The starting design is an antibody Fv directed at human lysosomal thioesterase PPT2.

Target sequence: SYKPVIVVHGLFDSSYSFRHLLEYINETHPGTVVTVLDLFDGRESLRPLWEQVQGFREAVVPIMAKAPQGVHLICYSQGGLVCRALLSVMDDHNVDSFISLSSPQMGQYGDTDYLKWLFPTSMRSNLYRICYSPWGQEFSICNYWHDPHHDDLYLNASSFLALINGERDHPNATVWRKNFLRVGHLVLIGGPDDGVITPWQSSFFGFYDANETVLEMEEQLVYLRDSFGLKTLLARGAIVRCPMAGISHTAWHSNRTLYETCIEPWLS

Starting design: VH: QVQLVQSGAEVKKPGSSVKVSCKASGGTFSDYAISWVRQAPGQGLEYLGYIIPIFDTAKYNEKFKGRVTITADKSTSTAYMELSSLRSEDTAVYYCARGPGFSDFWEGYFDYWGQGTMVTVSS VL: DVVMTQSPLSLPVTLGQPASISCRSSQSLVYRDGNTYLYWFQQRPGQSPRRLIYKVSNRDSGVPDRFSGSGSGTDFTLKISRVEAEDVGVYYCMQGTHWPYTFGQGTKLEIK

Residues are numbered sequentially along each chain, not by an antibody scheme. All structures and outcomes here are computed predictions, plausible but untested by experiment.

Heavy-chain Y50, I52, P100 and F102 gather around target W135, while heavy-chain F55 rests on a hydrophobic patch of target L46, L118, F119 and F139. Salt bridges join heavy-chain D56 to target R43 and heavy-chain K59 to target E138. Light-chain Y31 and Y37 lie against target P134. This is the first working design, the standard against which a mutant is judged.

## Heavy-chain P100I+Y109M

In CDR-H3, P100 sits against target W135, and Y109 grazes target P134 and W135. Would you regret ordering this mutant?

Not really: predicted binding is about the same, and the working design stays. The isoleucine still meets target W135, while the methionine finds no lasting partner. The pose shifts and heavy-chain Y50 gains a hydrogen bond to target W135, without evident net benefit.

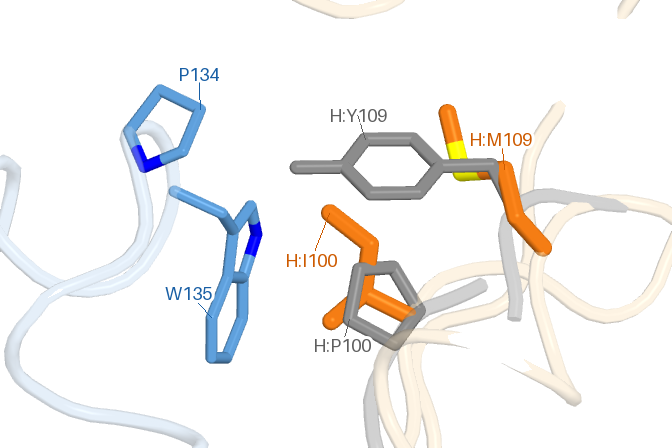
Heavy-chain P100I+Y109M beside target P134 and W135, with old side chains gray, new ones orange and target residues blue. Dashes in these pictures mark polar contacts in a single prediction; the discussion ignores those that don't recur across predictions.

## Heavy-chain D56G+K59R

These CDR-H2 residues form the salt bridges to target R43 and E138. Is the mutant a stronger binder?

No, it is predicted to bind about as well, and is not kept. Arginine preserves the bridge to E138, glycine gives up the one to R43, and heavy-chain I54 reaches target W117. The R43 bridge may be dispensable.

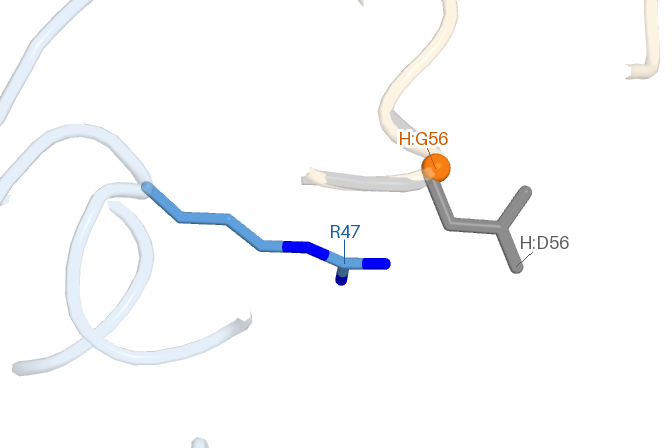
Heavy-chain D56G near target R47, with the old binder laid onto the new pose.

## Heavy-chain D56G+T57I+P100L

The aspartate pairs with target R43, the threonine brushes target R43 and L46, and the proline meets target W135. True or false: this mutant and the working design bind about equally?

False: predicted binding is worse, so the mutant is dropped. The salt bridge goes, but isoleucine settles against target L46 and F139, and leucine still touches W135. These contacts do not reveal which replacement is responsible.

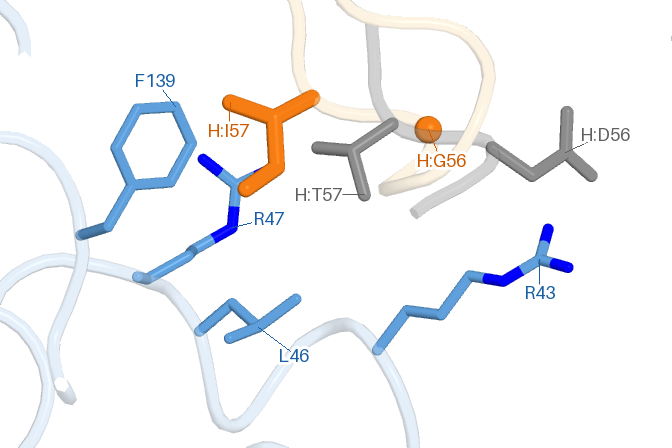
Heavy-chain D56G+T57I with target R43, L46, R47 and F139.

## Heavy-chain D56G+F102W

The aspartate bridges to target R43. In CDR-H3, F102 nestles among target F119, I130 and W135, with a backbone hydrogen bond to target S122. Would this mutant outperform the working design?

No, a tie is predicted, and nothing carries forward. Tryptophan keeps those hydrophobic partners and adds target F139, while the S122 bond and R43 bridge disappear. The site seems to accommodate a larger ring.

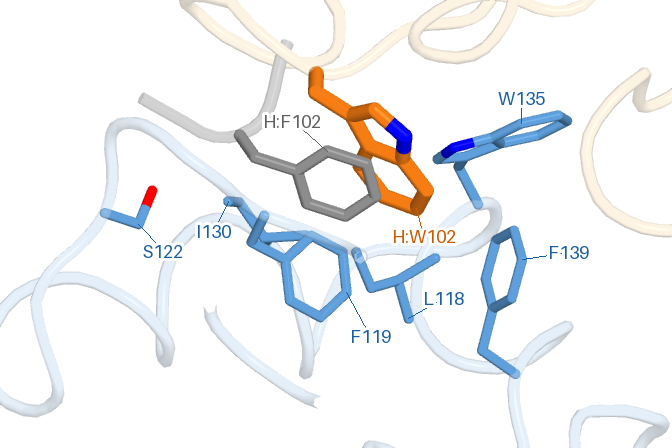
Heavy-chain F102W among target L118, F119, S122, I130, W135 and F139.

## Heavy-chain K59E

This CDR-H2 lysine pairs with target E138. Is there any binding penalty for making it glutamate?

Yes, a large predicted one, and the lysine stays. The mutant cannot be placed reliably on the target, so its contacts are unknown. The likely cause is that charge reversal turns attraction to E138 into repulsion.

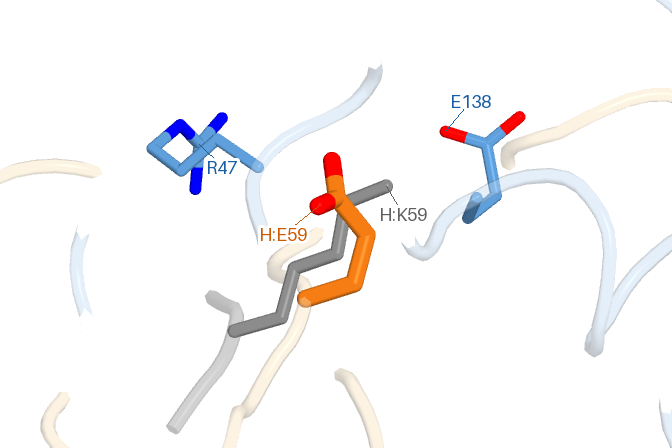
Heavy-chain K59E with target R47 and E138.

## Heavy-chain D56G+T57I

Again the aspartate holds target R43, and the threonine only skims target R43 and L46. Is this pair an order you would regret?

No, predicted binding improves greatly, and this becomes the working design. Glycine hardly reaches R43, but isoleucine lies against L46, probably a better match for that leucine than polar threonine. The earlier D56G+T57I+P100L mutant differs only by heavy-chain P100L, which is therefore costly in this setting. The contacts do not say why, and isoleucine at that position is tolerated alongside Y109M.

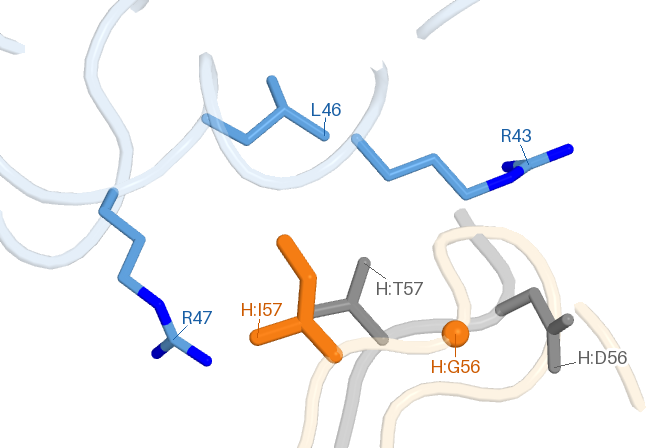
Heavy-chain D56G+T57I beside target R43, L46 and R47.

## Heavy-chain S30T+I57T

S30, in CDR-H1, has no regular partner, while I57 leans on target L46. The claim is that this mutant binds about as well as the working design. True or false?

False: it is predicted to bind far worse, and is discarded. Neither threonine holds the target, the pose moves, and heavy-chain F102 leaves target W135. Losing the hydrophobic contact with L46 is the likeliest cause, though S30T is not tested alone.

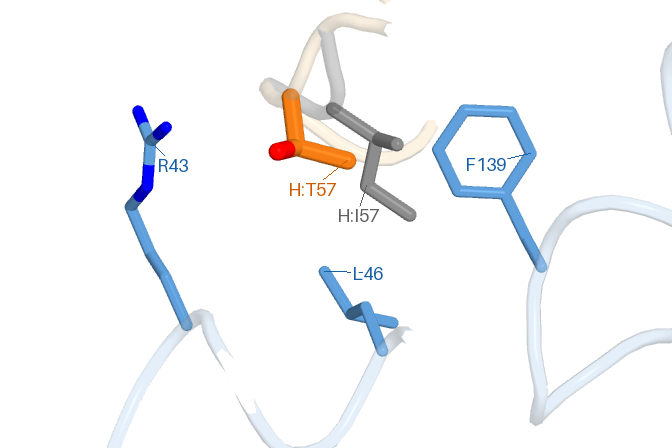
Heavy-chain I57T near target R43, L46 and F139, with the old binder laid onto the new pose.

## Heavy-chain D31Y+Y50W+I54M

In CDR-H1, D31 grazes target P120 and T121. In CDR-H2, Y50 meets target W135, and I54 makes a backbone hydrogen bond to target R43. True or false: the mutant would beat the working design?

True, by prediction, and it takes over that role. The new tyrosine rests on P120, tryptophan spans target W135 and F139, and methionine keeps the backbone bond while adding target W117. Broader coverage of nonpolar surface plausibly helps, but no single replacement can claim the credit.

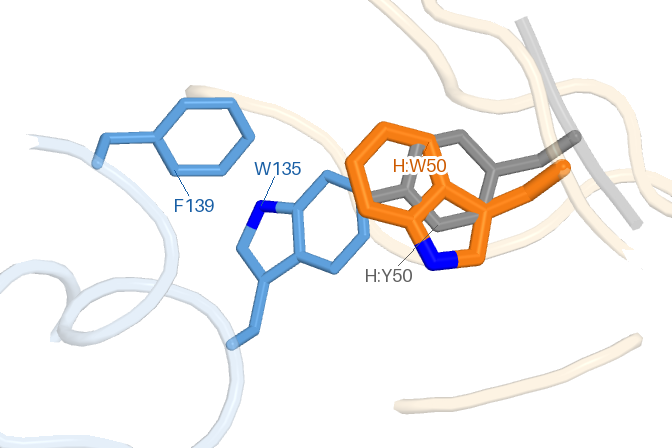
Heavy-chain Y50W with target W135 and F139.

## Heavy-chain F105Y + light-chain G96A

In the working design, this CDR-H3 phenylalanine no longer engages the target consistently, and the CDR-L3 glycine just reaches target P134. Does replacing them carry a penalty?

None is predicted, and no bonus either, so neither is kept. Tyrosine hydrogen-bonds to target N126 and touches target R129 and I130, while alanine still only grazes P134. Light-chain R32 loses hydrogen bonds to the backbone of target N156 and A157, perhaps offsetting the gains.

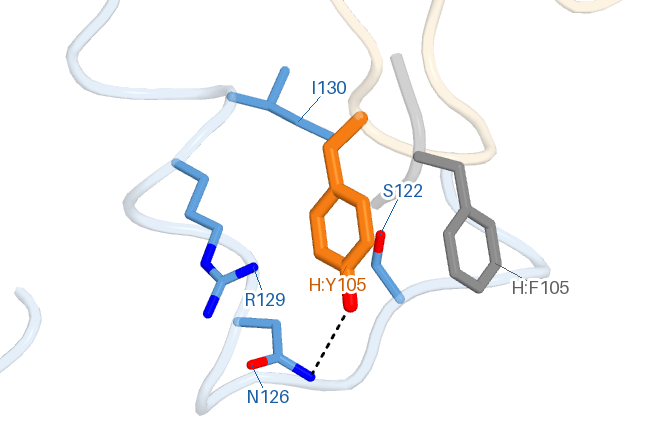
Heavy-chain F105Y with target S122, N126, R129 and I130.

## Light-chain Y31H+Y37F

Both CDR-L1 tyrosines press against target P134, and the first also covers target S133. Would ordering this mutant be cause for regret?

Probably: predicted binding is much worse, and both tyrosines stay. The new rings still touch P134, but histidine misses S133, and heavy-chain A33 and W50 lose target W135. One or both tyrosines may help seat the antibody over this stretch of the target.

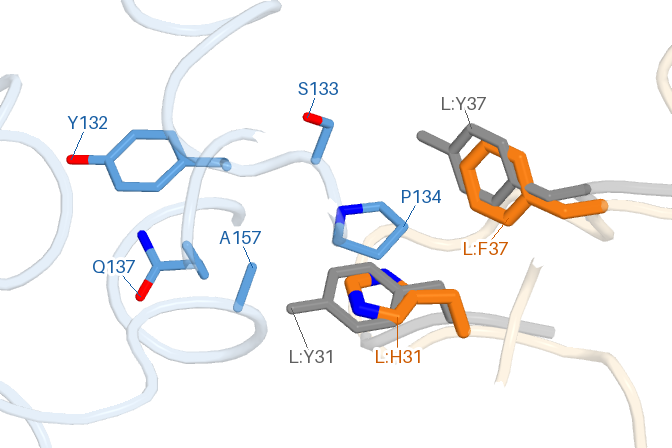
Light-chain Y31H+Y37F with target Y132, S133, P134, Q137 and A157.

## Heavy-chain K59R

The lysine lies along target E138 and forms a salt bridge with it. Does arginine make a stronger binder?

No, modelled binding is about level, and lysine is retained. Arginine keeps the bridge. Together with K59E, this suggests that positive charge matters more here than side-chain shape.

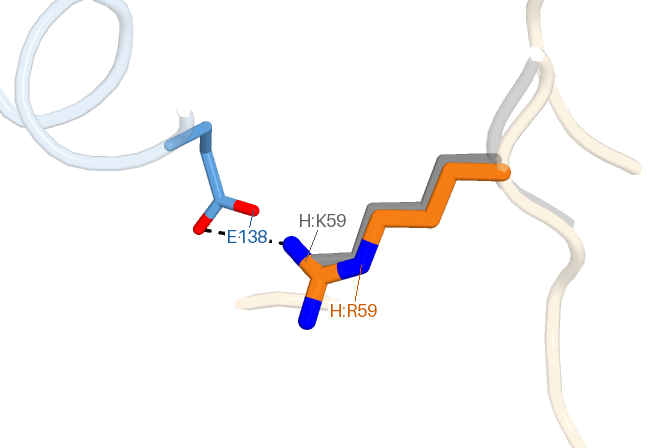
Heavy-chain K59R beside target E138.

## Heavy-chain K59R+F105D + light-chain N35Y

The lysine pairs with target E138, whereas the phenylalanine and the CDR-L1 asparagine lack stable partners. Is it true that mutant and working design bind about equally?

Yes, that is the prediction, and the working design stands. Arginine maintains the bridge, and neither of the other new residues engages the target, which may explain the tie. Nearby, heavy-chain I57 trades target L46 for E44.

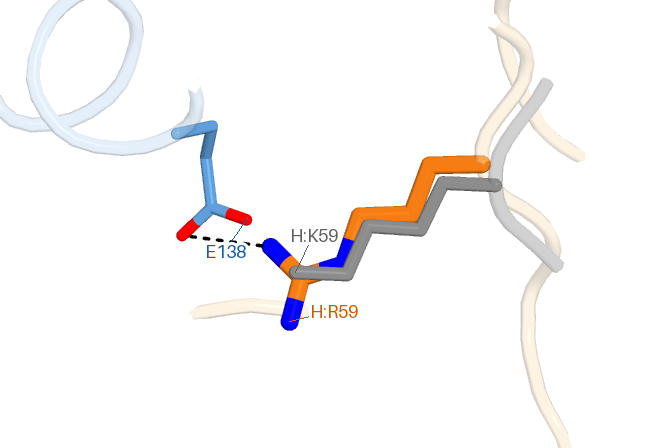
Heavy-chain K59R in this mutant, shown with target E138.

## Light-chain R59L

This CDR-L2 arginine makes no persistent contact with the target. Does leucine cost any binding?

No cost is predicted, nor any gain, so it is not adopted. Some heavy-chain contacts rearrange, but leucine also stays clear of the target, probably too distant to matter.

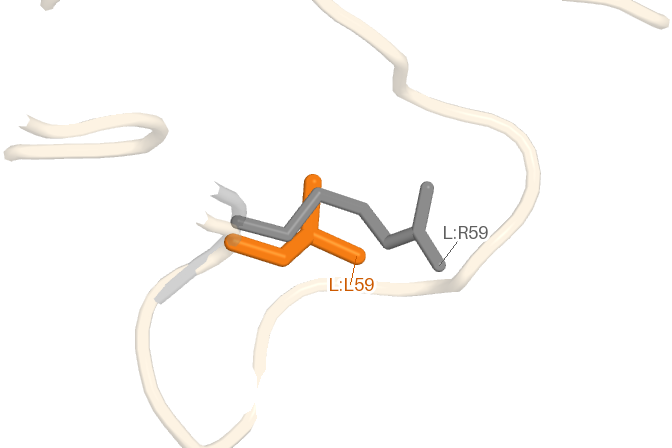
Light-chain R59L, with no target residue near enough to draw.

## Light-chain G34A+G96A+Y101W

G34, in CDR-L1, has no firm contact. In CDR-L3, G96 skims target P134 and Y101 skims target W135. Would this mutant outdo the working design?

Yes, it is predicted to bind better, and all three replacements are kept. Tryptophan now sits against W135, the alanines add no contacts, and heavy-chain W106 picks up target R129. The larger ring may enclose W135 more fully, although its effect is not isolated.

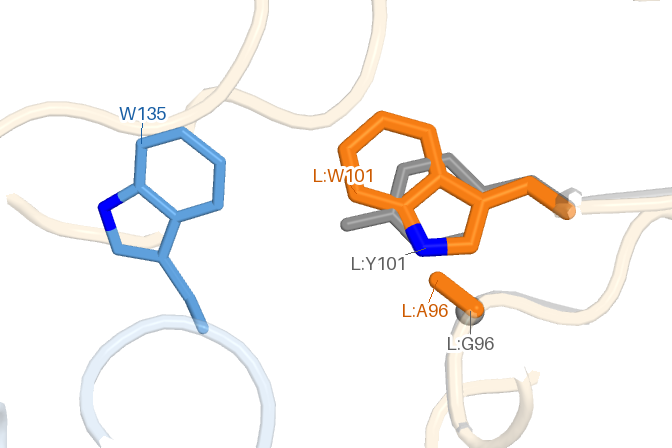
Light-chain G96A+Y101W with target W135.

## The resulting design

This last working design is the best overall, predicted to bind far better than the start, and its modelled interface is confident. It carries heavy-chain D31Y+Y50W+I54M+D56G+T57I and light-chain G34A+G96A+Y101W.

Final design: VH: QVQLVQSGAEVKKPGSSVKVSCKASGGTFSYYAISWVRQAPGQGLEYLGWIIPMFGIAKYNEKFKGRVTITADKSTSTAYMELSSLRSEDTAVYYCARGPGFSDFWEGYFDYWGQGTMVTVSS VL: DVVMTQSPLSLPVTLGQPASISCRSSQSLVYRDANTYLYWFQQRPGQSPRRLIYKVSNRDSGVPDRFSGSGSGTDFTLKISRVEAEDVGVYYCMQATHWPWTFGQGTKLEIK

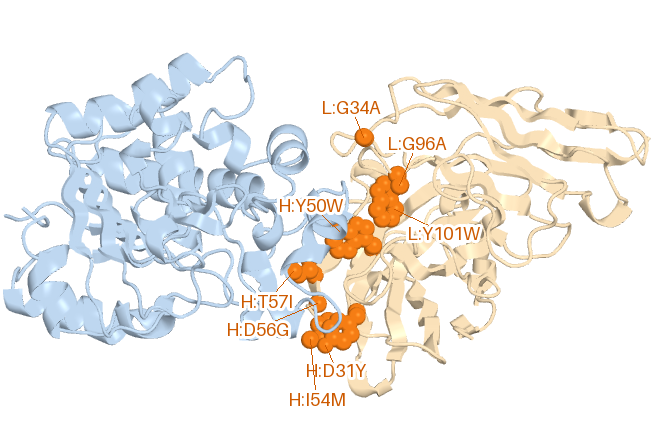
The whole final complex, with the target pale blue, the binder pale orange and side chains that differ from the start as orange spheres.

## What PPT2 wants from a binder

The predictions favor a nonpolar, largely aromatic enclosure for target W135, built from heavy-chain A33, W50, I52, P100 and F102 and light-chain W101. They favor extending hydrophobic coverage through heavy-chain M54, F55 and I57 to target W117, L118 and L46, and through heavy-chain Y31 to target P120. They also favor lysine or arginine at heavy-chain 59, facing target E138, and keeping the light-chain Y31 and Y37 pair over target P134. The salt bridge to target R43 appears expendable.

The changes to avoid, by the same predictions, are a negative charge at heavy-chain 59, leucine at heavy-chain 100, light-chain Y31H+Y37F and, probably, threonine at heavy-chain 57.